# Helical minibinder against a Bacteroidales response regulator receiver protein

A tryptophan follows a proline in a loop of the target, a response regulator receiver protein from Bacteroidales. Together with a neighboring helix bearing a methionine and several small residues, it forms the site for a 92-residue minibinder. Every structure and outcome here is computed, and none is measured.

Target: MTKQGTILIVDDNKGVLAAIDMLLSGTFKKVITISNPNRIPAMLETENIDVVLLDMNFSSGINNGNEGIFWLGEIRKISNDLPVVLFTAYADIELAVKTVKEGATDFVVKPWDNAKLIATLLSAYRLRQSQTEVKQLRKNEESIRAVCIRIFS

Starting binder: SEEERKRRKRLKKEYLKEAKELLDEAEKLIKKMKDPKYKKKSEDFYKILKKNVNEMEADKGEVSYQQIEELLLWLVQLRILIEFVKKQIKKQ

Computed backbone of the complex, before any changes:
């Protein structure tokens, strides 16, 4: 099985980051972990990120319980359709459901089932691949239209 | 309620016992690792988990459900560490 894709994991719990890095190393080509969500914009600009796993709560956040919504919004300013999977505690499930309705791709509850987490992230990755293929087809159609206009005008 | 407090105390004791058993297993497996980079990565993760479990065990206060959730999360992390180390040992 060929490993593909780059995933960004954002969580301020060092143990969670280490665990997910080890868990996903056999599945994704590149796993990037950060503990400071303020680094998200720089990471999206400098790395080719295919999926984000985003913690809902950060201990340093401005608005505990709503940090997932804020950072989803920041990610959407940079990339409208980058898949974002929320990583949430049981107490925050209702907020996670609301955030999926507001544009997050899916959510996973902590503590997690390893197989389900992997499957959820792979599903998000396949969505990313489909988005990329559609964008390429649109570029090809635009190139064909441009050539047609020159010939017939 | 008093029943909920007794249940939380029992669960903490049970999960701590399991965590300590997994920590012992992880330590033994890590000693068998030959790749220094993966060994250091595993040792660093082990130290985080061991510190967390030891601090939880030393806490004699009332047991909260948040502490139970933390223990369950650490058990998942310990199992991931052990499986990772086992895979690396097989490759060497």

The binder's helix 3 lays L73, V76 and I80 against the target's W112, while its L81 and F84 meet the target's M22. From helix 2, binder F45 covers target G15, A18, A19 and M22, and binder K41 forms a salt bridge with target D21. Each round is compared with the parent, the best design so far.

## Round 1: F84Y

F84Y makes no appreciable difference in silico. Tyrosine packs on target M22 just as phenylalanine does, so the extra hydroxyl appears tolerated without adding anything. The parent stays.

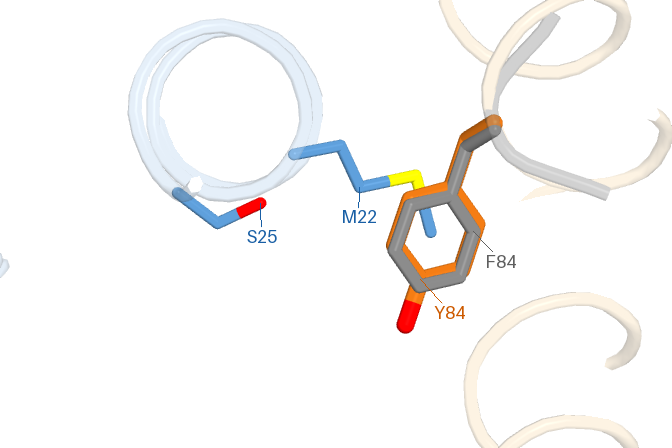
F84Y near target M22 and S25, with the old side chain gray, the new one orange and target residues blue. Only one of the repeated predictions is pictured each time, with dashes for its possible hydrogen bonds; the text counts only contacts that most of the models share.

## Round 2: L73K+Q77S

With L73K+Q77S, the binder is far less likely to bind, by the model. No reliable pose emerges. The parent's L73 touches target V16, P111 and W112, and its Q77 lies over G15 and A19. A charge in that nonpolar patch, a shorter reach at 77, or both could be responsible.

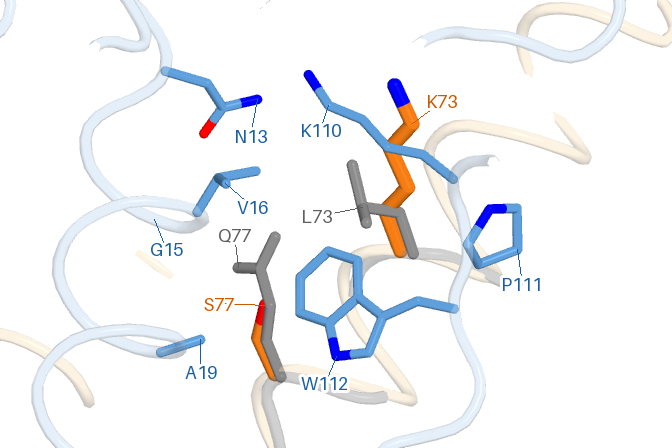
L73K+Q77S overlaid on the parent's pose, near target G15, V16, A19, P111 and W112.

## Round 3: F45Y+V76A

F45Y+V76A underperforms badly in silico, and its placement is uncertain. The new hydroxyl may sit poorly against the target helix, while alanine offers target W112 less surface than valine. The two effects cannot be separated.

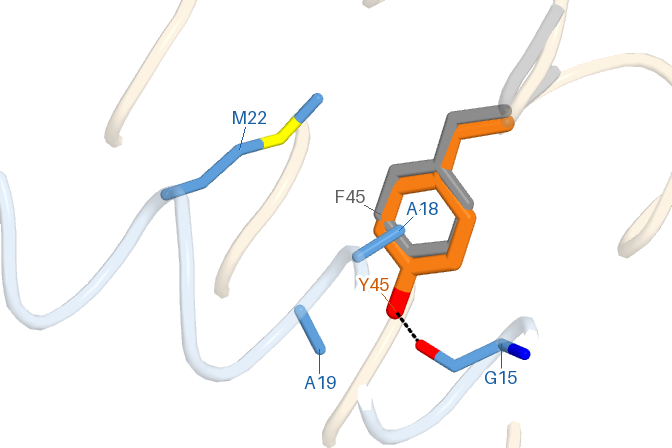
F45Y beside target G15, A18, A19 and M22.

## Round 4: L73I

L73I is expected to give a stronger binder. Isoleucine keeps target P111 and W112 but trades V16 for K110. Binder L72 now packs on P111, and binder E69 hydrogen-bonds to the backbone of target Y90. Branching nearer the backbone may seat helix 3 better against these loops. This becomes the parent.

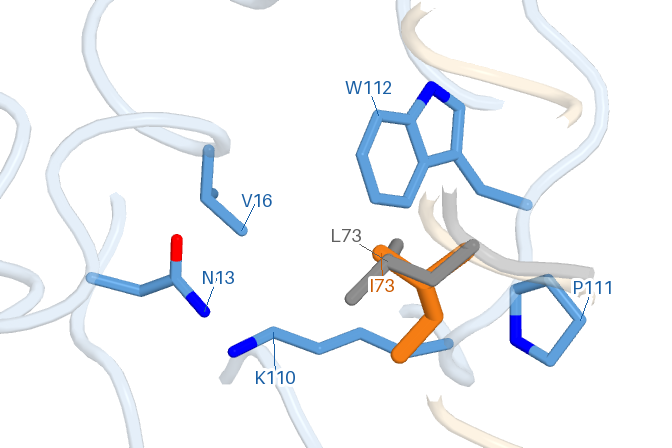
L73I among target V16, K110, P111 and W112.

## Round 5: S42A+L72V

S42A+L72V is computed to be highly unfavorable, with no dependable pose. In the parent, S42 only grazes target M22, while L72 rests on P111. Valine may be too short to reach the proline, though the loss of serine could also matter.

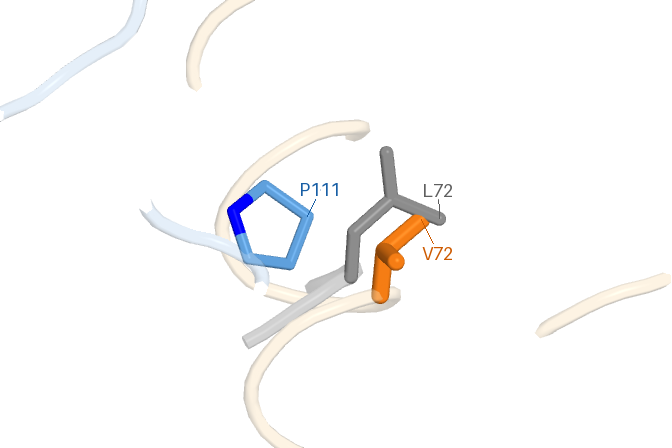
L72V next to target P111.

## Round 6: N52Q+F84Y

N52Q+F84Y is about as likely to bind as the parent, by the model. Neither amide at 52 makes a lasting target contact, and Y84 retains target M22. Binder E69 loses its hydrogen bond to Y90 without evident net cost. Neither substitution is kept.

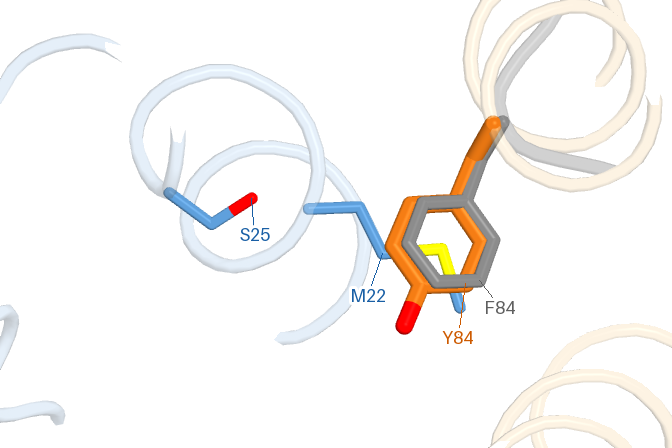
F84Y alongside target M22 and S25.

## Round 7: F45V+I48W

A much weaker binder is expected from F45V+I48W. The model cannot place it with confidence. Valine removes the ring spanning the target helix, and tryptophan adds bulk where I48 only brushes target K14 and G15. Lost packing and crowding are both plausible.

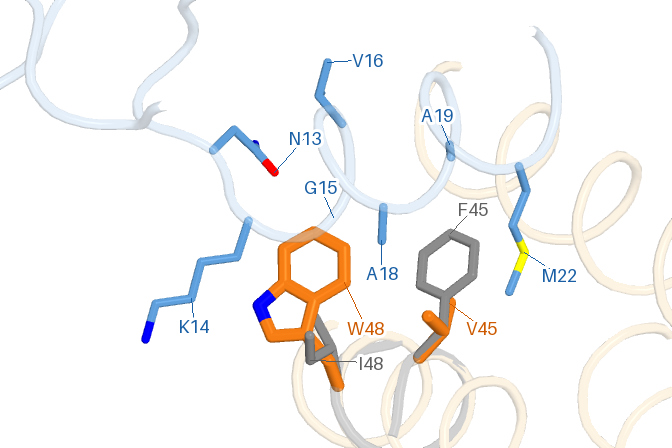
F45V+I48W overlaid on the parent's pose, near target K14, G15, A18, A19 and M22.

## Round 8: S42L+E69D

S42L+E69D falls far below the parent in silico. Leucine still only skims target M22, and the shorter aspartate loses the bond to the Y90 backbone. Binder K41 also lets go of D21 and M22, and F45 of A19. Since round 6 tolerates losing the Y90 bond, the loosening of helix 2 may matter more.

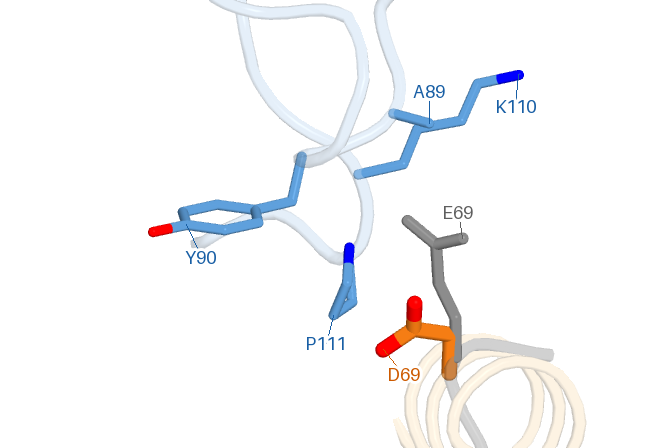
E69D near target A89, Y90, K110 and P111.

## Round 9: L81V+F84Y

The model rates L81V+F84Y far less likely to bind. Valine hardly reaches target M22, which Y84 still contacts, and binder I73 loses W112. F84Y appears harmless in earlier rounds, so suspicion falls on the shortened side chain at 81, although it is not tested alone.

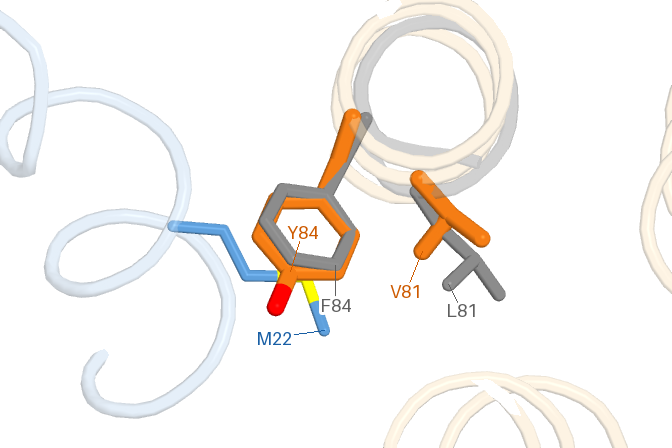
L81V+F84Y around target M22.

## Round 10: L72M+F84L

L72M+F84L is computed to be strongly unfavorable. The binder adopts a different pose: position 72 moves from target P111 to M22, and position 84 from M22 to A89 and Y90. These new contacts reflect a relocated binder and say little about either side chain's fit at its original site.

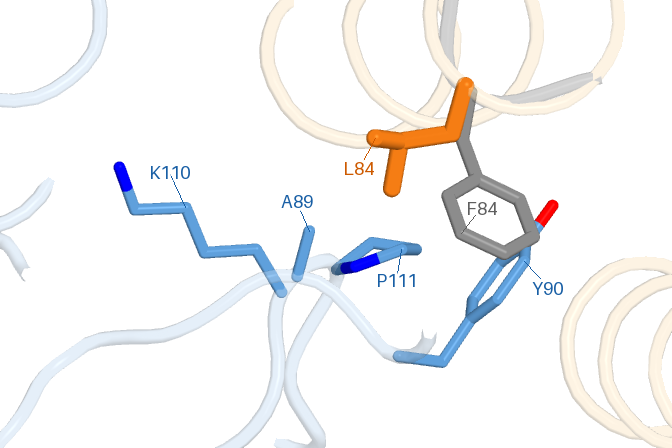
F84L with the parent superimposed on the variant's pose, near target A89, Y90, K110 and P111.

## Round 11: I73L+Q77E

I73L+Q77E performs on a par with the parent in silico. Leucine returns from target K110 to V16, and the binder's E69–Y90 and L72–P111 contacts disappear. Glutamate keeps G15 and A19 and adds a hydrogen bond to the V16 backbone, which may offset undoing round 4. The parent is unchanged.

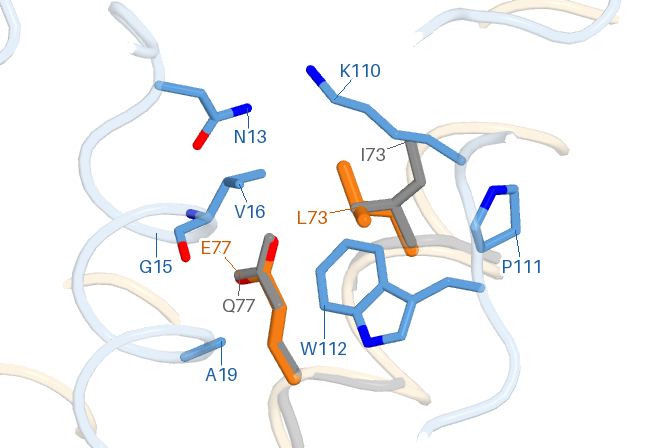
I73L+Q77E among target G15, V16, A19, K110, P111 and W112.

## Round 12: V76A+F84M

V76A+F84M is expected to bind far more weakly. It yields no trustworthy pose. Alanine trims the side chain facing target W112, and flexible methionine replaces the ring on M22. V76A also features in round 3, which suggests that valine matters without proving it.

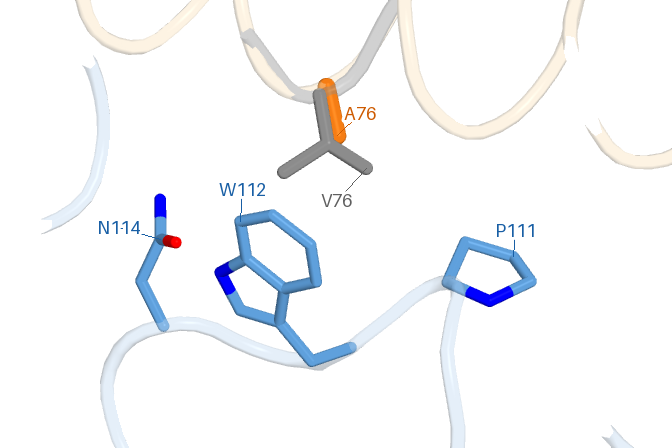
V76A overlaid on the parent's pose, near target P111, W112 and N114.

## Round 13: F45T

F45T underperforms the parent in silico. Threonine holds target A18 and M22 but gives up G15 and A19, while binder Q77 picks up V16. In this parent, the smaller side chain apparently sacrifices more packing than is recovered. It is not kept.

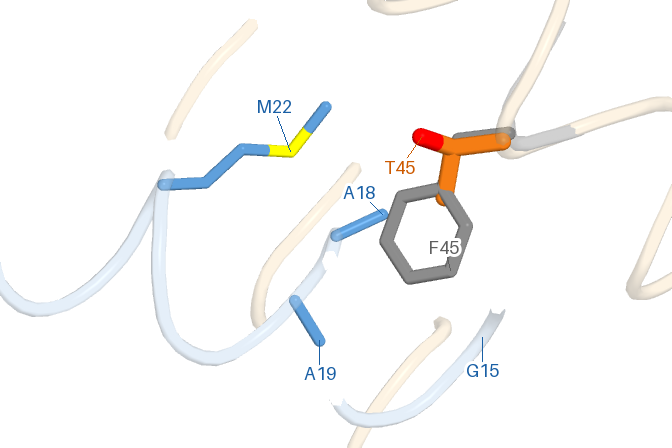
F45T facing target G15, A18, A19 and M22.

## Round 14: K41M+F45Y

K41M+F45Y leaves the binder much less likely to bind, by the model. No pose is convincing. Methionine cannot form the salt bridge with target D21, and tyrosine again brings a hydroxyl to the largely nonpolar helix face. Either could be to blame.

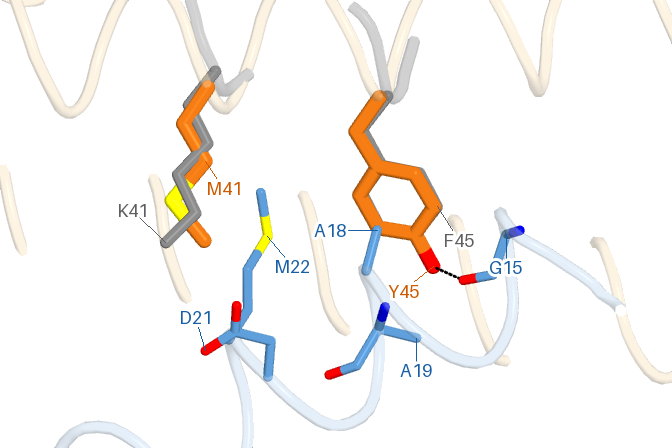
K41M+F45Y beside target G15, A18, A19, D21 and M22.

## Round 15: N52Q+L72Q

N52Q+L72Q is computed to be favorable. Q72 packs on target P111 as leucine does, Q52 has no persistent partner, and binder E69 loses its bond to Y90. The contacts do not explain the gain. Glutamine may suit a partly exposed position 72, but neither substitution is isolated. Both pass into the new parent.

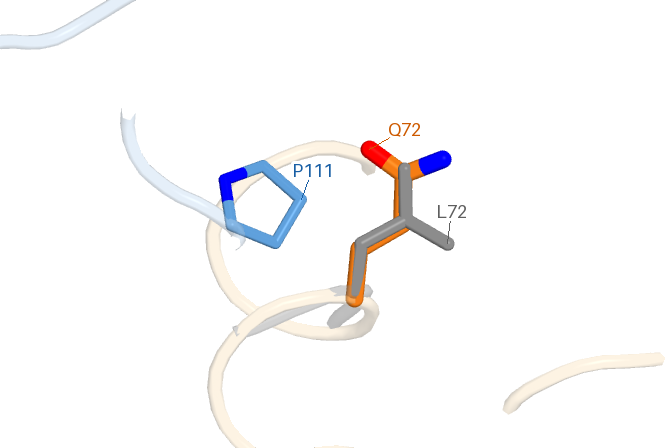
L72Q next to target P111.

## Round 16: F45T+W74I

F45T+W74I outperforms the parent in silico. T45 again keeps only target A18 and M22, and neither residue at 74 steadily touches the target. Elsewhere, binder I48 packs on K14, Q52 hydrogen-bonds to N13, and E69 regains the Y90 backbone.

Given round 13, the benefit seems to depend on W74I, the glutamines from round 15, or both. Smaller side chains may let the helices settle differently against the target. Both substitutions are kept.

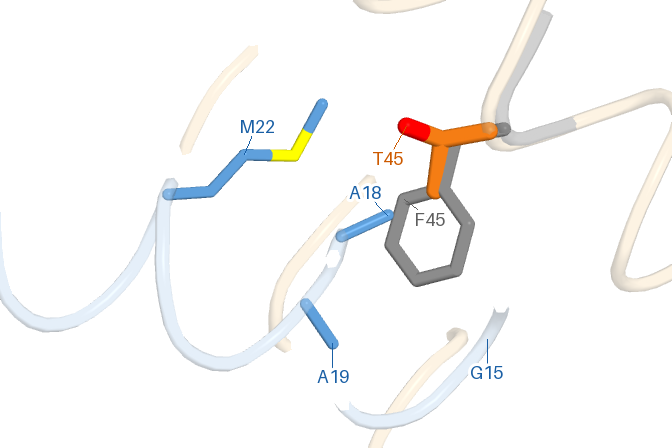
F45T against target G15, A18, A19 and M22.

## The resulting design

The best design overall carries F45T+N52Q+L72Q+L73I+W74I. It is predicted to be a much stronger binder than the start, and its interface is modelled with confidence.

Final binder: SEEERKRRKRLKKEYLKEAKELLDEAEKLIKKMKDPKYKKKSEDTYKILKKQVNEMEADKGEVSYQQIEELQIILVQLRILIEFVKKQIKKQ

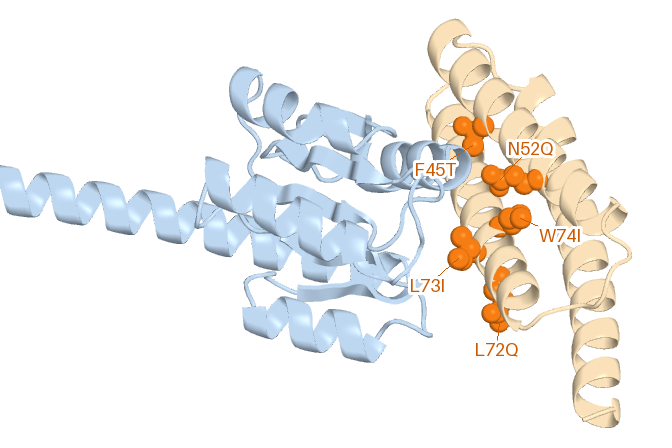
The whole final complex, with the target pale blue, the binder pale orange and side chains differing from the start as orange spheres.

## What the target wants

The predictions favor nonpolar packing from helix 3 around target W112. Isoleucine is preferred to leucine at binder position 73, supported by V76 and by I80, which also spans target A19, L23 and N114 but is never varied. Target M22 is best served by leucine at binder position 81 and an aromatic ring, phenylalanine or tyrosine, at 84.

Polar side chains complete the modelled interface. Binder K41 pairs with target D21, Q52 bonds to N13, Q72 rests on P111, and Q77 reaches the V16 backbone, as glutamate also can. The bond from binder E69 to the Y90 backbone appears dispensable. Position 45 depends on context: phenylalanine beats threonine in an earlier parent, while threonine is favored in the company of Q52, Q72 and I74.

The predictions argue against shortening binder positions 76, 77 and 81, removing the charge at 41, or introducing lysine at 73, tyrosine at 45 or tryptophan at 48. Each of these warnings comes from paired substitutions, so the combinations are more firmly disfavored than any single change.